# Nanobody design review: a TfoX N-terminal domain-containing protein from Anaerolineae

A threonine in a helical stretch late in the chain was the most distinctive residue of the site on this target, a TfoX N-terminal domain-containing protein from Anaerolineae. Both CDR1 and CDR3 of the starting binder, a 115-residue nanobody, converged on it.

Target sequence: MIHNDIVEDLEVVLRVALSQVAPDAVLMTKRMFGGAGFFVYGKIFAAWFRNDRLSLKLSEIDREYLLSLDDTAQSMMSAYIDVPTAWLTDPDALAPWLERSLAYSVKGK

Starting nanobody: QVQLQESGGGLVQAGGSLRLSCAASGSPIVLYRVTWYRQAPGKQREWVATMTPRGETEYASSVEGRFTLSRDNAKNTVYLQMNSLKPEDTAVYYCNLRYLRVDYWGQGTQVTVSS

Computed backbone of the complex, before any changes:
Amino acid sequence: MIHNDIVEDLEVVLRVALSQVAPDAVLMTKRMFGGAGFFVYGKIFAAWFRNDRLSLKLSEIDREYLLSLDDTAQSMMSAYIDVPTAWLTDPDALAPWLERSLAYSVKGK
Amino acid sequence: QVQLQESGGGLVQAGGSLRLSCAASGSPIVLYRVTWYRQAPGKQREWVATMTPRGETEYASSVEGRFTLSRDNAKNTVYLQMNSLKPEDTAVYYCNLRYLRVDYWGQGTQVTVSS
Repeated sequence: MIHNDIVEDLEVVLRVALSQVAPDAVLMTKRMFGGAGFFVYGKIFAAWFRNDRLSLKLSEIDREYLLSLDDTAQSMMSAYIDVPTAWLTDPDALAPWLERSLAYSVKGK
Repeated sequence: QVQLQESGGGLVQAGGSLRLSCAASGSPIVLYRVTWYRQAPGKQREWVATMTPRGETEYASSVEGRFTLSRDNAKNTVYLQMNSLKPEDTAVYYCNLRYLRVDYWGQGTQVTVSS
């Protein structure tokens, strides 16, 4: 039977959206504390905290903006915001925020 | 939101082949778990085959070795190649796309296999 694994589904979500804004980036996933961290260039930029959501590591200004939108939430880690669920099947909506996350997480990019 | 269109059904003699298509619009099909089901008259809906976003596939024992899933991301379509068809494969075939707790269904395409 095929495994239904949200982390593997999120990897595809991220890879599709990353192809728009960082096509040379290699996504690496680490299972951590019952959840998962997502890395490019050796820097964590996104995470899954066991809650059907994708969280992005973002600047304070970008976090404040996302929290003003529907269907977002402060993650258990202060630097991370859960993005709207609709973005997970909408790469055009997600990709700009991956770019912002990478810029924040990988300084000077 | 996401729209699905199945196609490729029809009438075929036993031993023949058909290729069903499940075309999606509104979202990239690669993001979804794609499942084919079928339903013959008077029977419950039966799982046929599933493809995961990563491209892993699994088949019901009744069709394994005869049916093959494939995906064309440029056409946003998943295919079910059906070879060596038997009369007991006669059914309406449905495509289902699933992401987390949300799913989408097509309206189905009829496959009829004559002896």

All structures here were predicted, and every verdict on binding was computed from their interfaces rather than measured. Numbering is sequential along each chain and follows no antibody scheme.

That threonine was target T89. In the starting model, CDR1 covered it along with target V12, V13, V16 and P91. CDR2 lay against the target's N-terminus and first helix, while CDR3 reached target I6, V13, D52, L88 and T89. Each round was compared with the working design, the best binder up to that point.

## Round 1: L31T

The binder bearing L31T was predicted to stick to the target far worse than the starting design. L31, in CDR1, had rested on a largely nonpolar patch formed by target V12, V13, V16, T89 and P91. With threonine there, the binder could not be placed reliably. A shorter, more polar side chain probably covered that patch poorly, and leucine stayed.

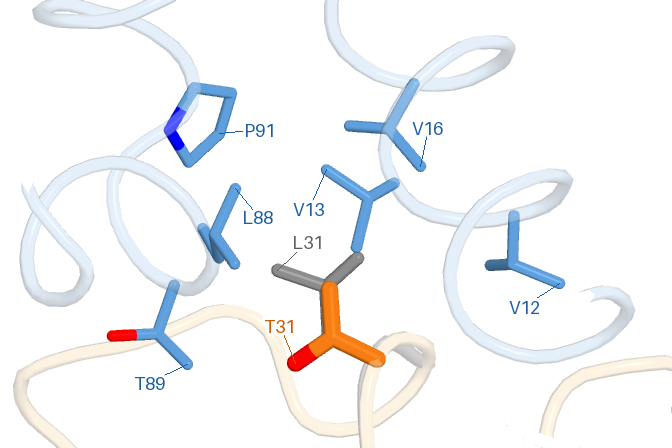
L31T beside target V12, V13, V16, T89 and P91, with the old side chain in gray, the new one in orange and target residues in blue. Throughout, dashed lines are the polar contacts of just the one model drawn; the text follows the consensus of the predictions, so the two can differ.

## Round 2: S27K

Predicted affinity following S27K turned out lower. S27, in CDR1, had made a hydrogen bond to the backbone of target T89, and the variant gave no trustworthy binding geometry. Lysine can also donate hydrogen bonds, but its long, flexible chain was probably a poor substitute at such close range. The edit was dropped.

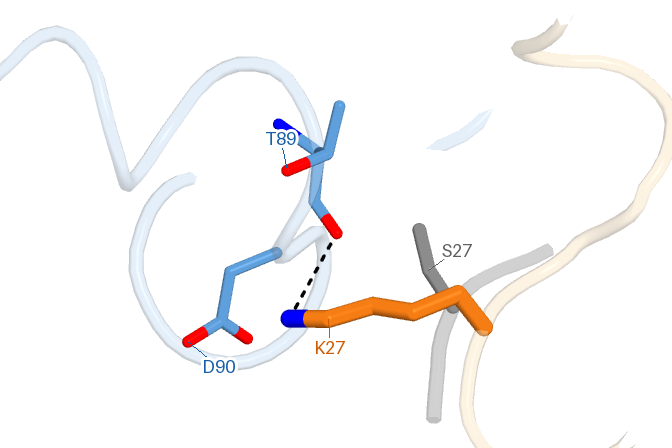
S27K shown with target T89 and D90.

## Round 3: E58I

E58I left predicted affinity greatly diminished versus the working design. E58, in CDR2, had lain against target M1 and I2 and hydrogen-bonded to their backbone. An isoleucine side chain cannot form such bonds, which may explain the loss, although the variant's model was too uncertain to confirm it. Glutamate was kept.

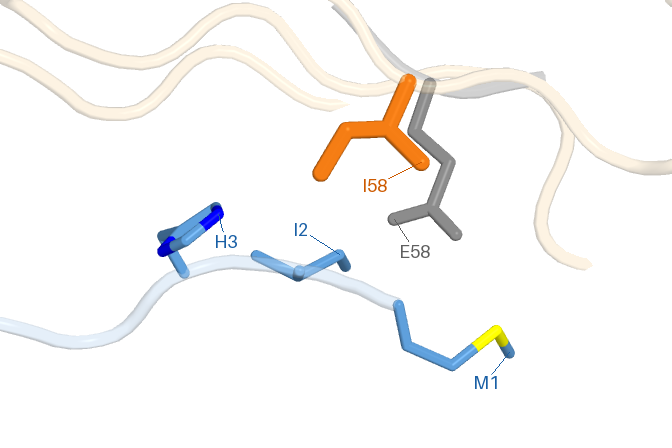
E58I shown with target M1, I2 and H3.

## Round 4: T52A

Against the target, the T52A variant was predicted to perform on par with the working design. This CDR2 position touched target I2 as either threonine or alanine, suggesting that the hydroxyl and extra methyl group added little. With no gain, the edit was not carried forward.

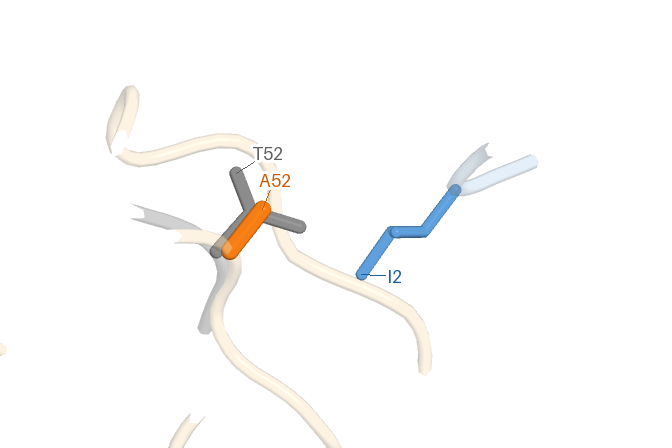
T52A shown with target I2.

## Round 5: Y32F

The binder bearing Y32F was expected to hold the target less well than the working design. Y32, in CDR1, had leaned on target T89, and the variant's placement was uncertain. The edit removed only a hydroxyl, for which no hydrogen bond to the target had been seen, so the contacts did not explain the decline. Tyrosine stayed.

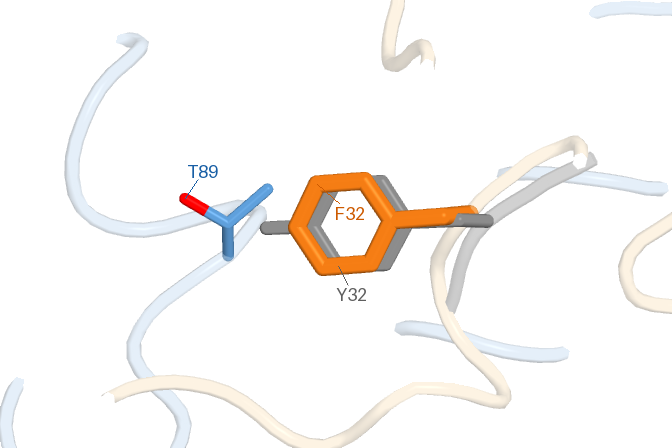
Y32F shown with target T89.

## Round 6: L31F

Computed affinity following L31F came out far lower. Leucine's fit against target V12, V13, V16, T89 and P91 gave way to a complex that could not be modelled with confidence. Phenylalanine is hydrophobic too, but larger and flat. Taken with L31T, this suggested that the patch selected for size and shape as well as nonpolar character. The edit was discarded.

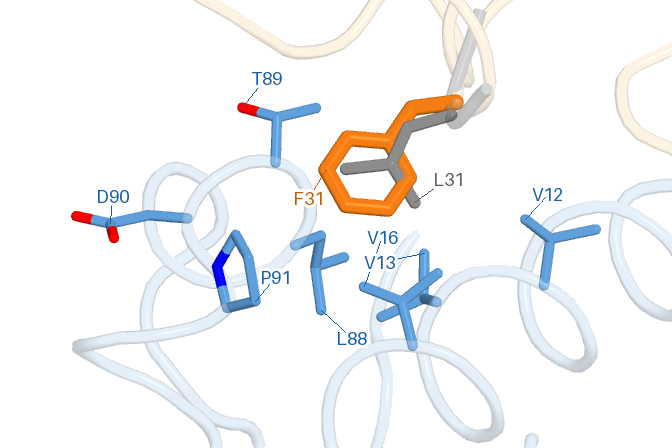
L31F shown with target V12, V13, V16 and L88 through P91.

## Round 7: Y99F

With Y99F, predicted affinity improved over the working design. In CDR3, both the old ring and the new one sat against target V13, L88 and T89. Since the partners were unchanged, a plausible reading was that tyrosine's hydroxyl had paid a cost for shedding water without gaining a hydrogen bond to the target. F99 entered the working design.

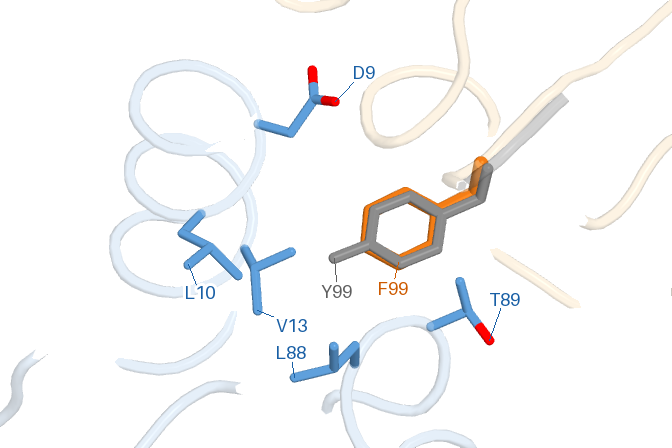
Y99F shown with target D9, L10, V13, L88 and T89.

## Round 8: T50K, F99H and R101A

The variant combining T50K, F99H and R101A performed better in prediction than the working design. In CDR2, T50 had touched target I2, whereas K50 found no lasting partner. In CDR3, H99 exchanged phenylalanine's packing against target V13, L88 and T89 for contact with D9 and a hydrogen bond to the L88 backbone. Binder R101 had formed a salt bridge with target D52, while A101 only grazed target D9.

The binder also shifted on the target. Its R33 gave up a hydrogen bond to the backbone of target H3 and gained a salt bridge with target E8, and its L100 gained a backbone hydrogen bond to target D9. Binder Y32 eased off target T89, and binder R54 left target E8 and came near the like charge of target R15.

The new polar bonds may have outweighed the losses, but no single edit could be credited. All three were carried forward.

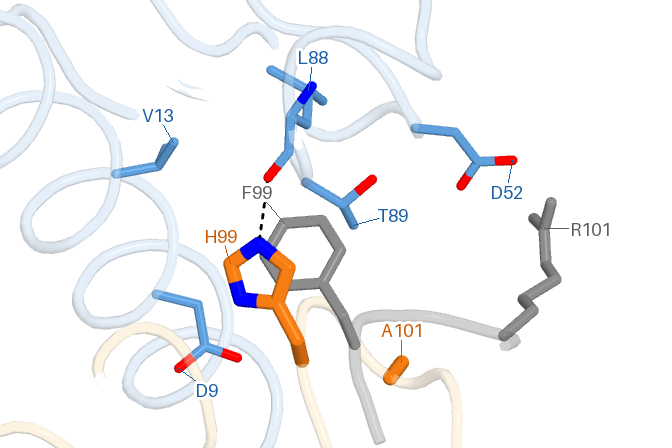
F99H and R101A shown with target D9, V13, D52, L88 and T89.

## Round 9: S27F, L31T and Y32F

The binder bearing S27F, L31T and Y32F was predicted to stick far worse than the working design. Before these CDR1 edits, S27 had bonded to the backbone of target T89, L31 had covered the nonpolar patch, and Y32 had only brushed T89. Afterwards no dependable arrangement emerged. L31T and Y32F had each hurt an earlier design, and S27F removed a hydrogen-bonding group, but their shares here could not be separated. None was kept.

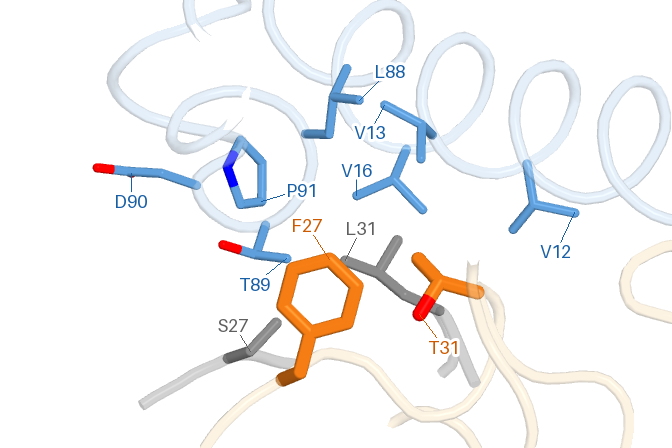
L31T and S27F shown with target V12, V13, V16, T89 and P91.

## Round 10: L31D

Modelled affinity following L31D turned out far lower. The edit put a carboxylate where leucine had met target V12, V13, V16, T89 and P91, and the binder's position became uncertain. Burying a charge against this mostly hydrocarbon surface would probably be costly. Leucine again stayed.

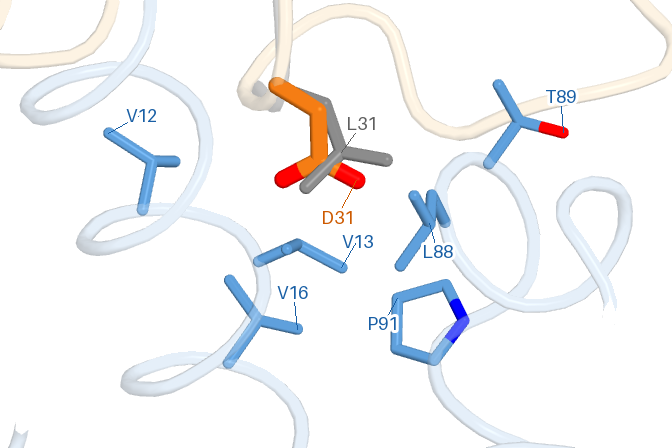
L31D laid onto the earlier design's pose, with target V12, V13, V16, T89 and P91.

## Round 11: Y104V

Y104V improved predicted affinity over the working design. Neither tyrosine nor valine at this position, at the end of CDR3, made persistent contact with the target, so the contacts did not account for the gain. An indirect effect on the loop's shape was possible but unproven. V104 was carried forward.

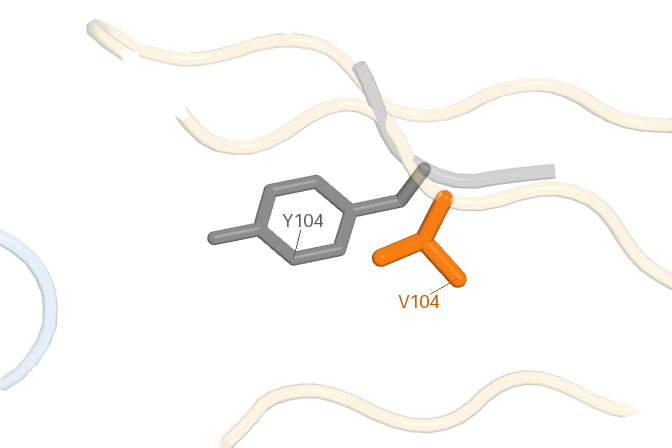
Y104V, with no target residue close enough to be drawn.

## Round 12: L100M

Against the target, the L100M variant was computed to perform about as well as the working design. Like leucine, methionine at this CDR3 position nestled among target I6, L10, L88 and D9, and kept the backbone hydrogen bond to D9. Binder H99 also picked up contact with target T89. A flexible nonpolar side chain of similar size appeared to serve equally well, but leucine was retained.

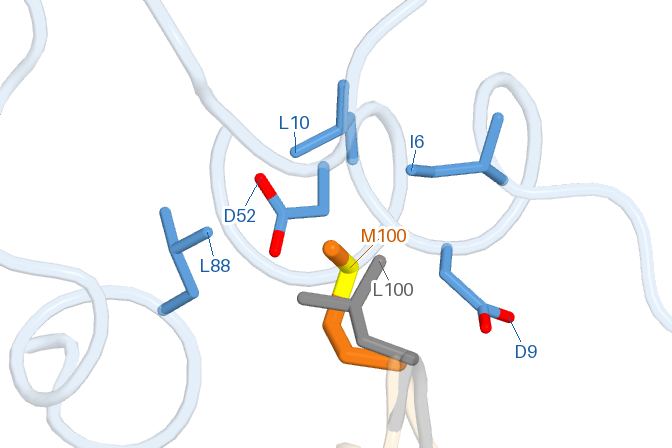
L100M shown with target I6, D9, L10, D52 and L88.

## Round 13: L100K

The binder bearing L100K was expected to grip the target far more weakly than the working design. Leucine had sat among target I6, D9, L10 and L88, whereas the lysine variant had no reliable placement. Although target D9 offered an opposite charge nearby, the other neighbours were hydrophobic. Because the similarly flexible methionine had been tolerated, lysine's charge was the likelier problem. The edit was dropped.

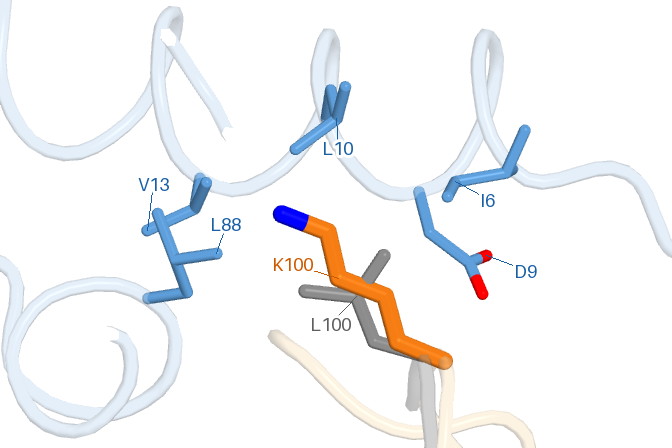
L100K laid onto the earlier design's pose, with target I6, D9, L10, V13 and L88.

## Round 14: S27L

Predicted affinity following S27L was far lower. Leucine still lay against target T89, but serine's hydrogen bond to that residue's backbone was gone. Nonpolar contact apparently could not replace the bond, though this edit alone could not rule out added bulk as the cause. Serine stayed.

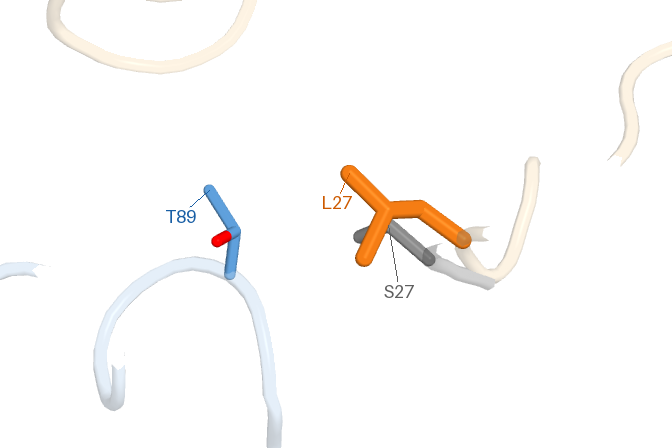
S27L shown with target T89.

## Round 15: E56V

With E56V, the working design's predicted affinity was retained. In the starting model, this CDR2 glutamate had been near the like charge of target E8, but by this round it had no consistent target contact, and valine made none either. There was probably little repulsion left to relieve. The edit was not adopted.

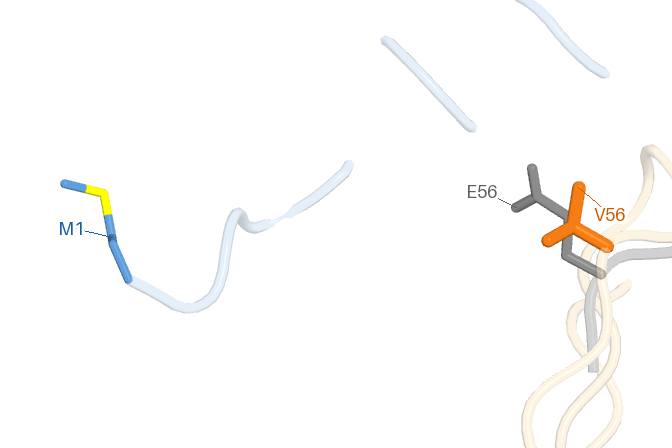
E56V shown with target M1.

## Round 16: S27A

Against the target, the S27A variant was predicted to perform far worse than the working design. Alanine lost the hydrogen bond to the backbone of target T89 and made only faint contact there. Since alanine is smaller than serine, crowding was an unlikely cause. The missing hydroxyl, common to every replacement tried at this position, was the simplest explanation, and serine was kept.

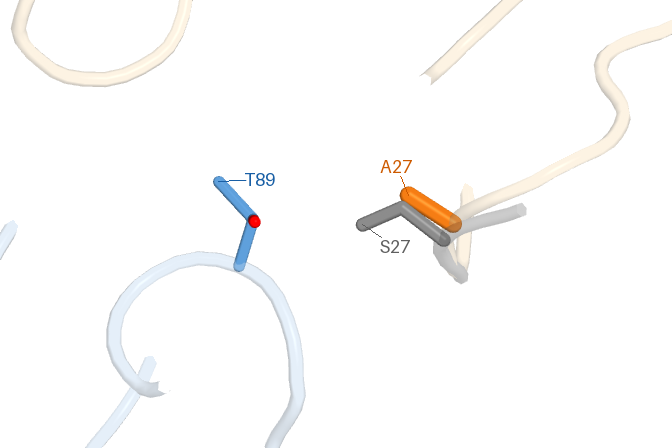
S27A shown with target T89.

## The resulting design

The best design overall came from round 11 and carried T50K, Y99H (by way of F99), R101A and Y104V. It was predicted to bind far better than the starting nanobody, and its interface was modelled with confidence.

Final nanobody: QVQLQESGGGLVQAGGSLRLSCAASGSPIVLYRVTWYRQAPGKQREWVAKMTPRGETEYASSVEGRFTLSRDNAKNTVYLQMNSLKPEDTAVYYCNLRHLAVDVWGQGTQVTVSS

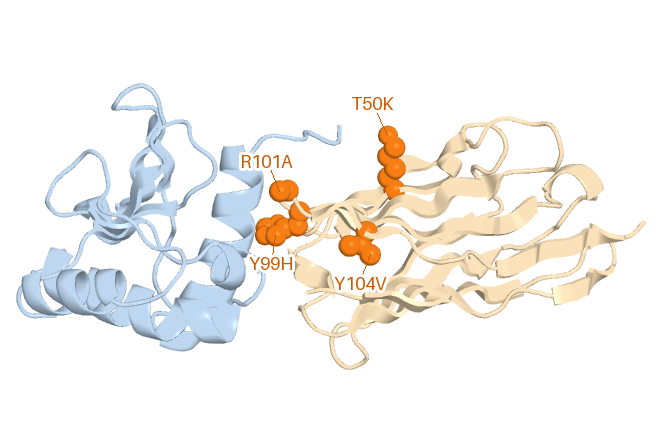
The whole final complex, with the target in pale blue, the binder in pale orange and the side chains that differ from the start as orange spheres.

## What this target wants from a binder

The predictions favored two nonpolar anchors. Binder position 31 did best with leucine against target V12, V13, V16, T89 and P91. Binder position 100 accepted leucine or methionine among target I6, L10 and L88, with a backbone hydrogen bond to D9.

Around those anchors, the models favored well-placed polar groups, most clearly serine at binder position 27, bonded to the backbone of target T89. In the final interface, binder H99 bonded to the backbone of target L88, and binder R33 made a hydrogen bond to target N4 and a salt bridge with D9. Binder P28 and P53 rested on target P91 and V12, respectively. The individual worth of H99, R33 and the prolines was not isolated. Phenylalanine was preferred to tyrosine at binder position 99, as was valine at 104, away from the interface.

The predictions argued against threonine, phenylalanine or aspartate at binder position 31, lysine at 100, and any loss of the hydroxyl at 27. E58I and Y32F were also unfavorable in the starting design, so both warrant caution even though neither position was among the main final contacts.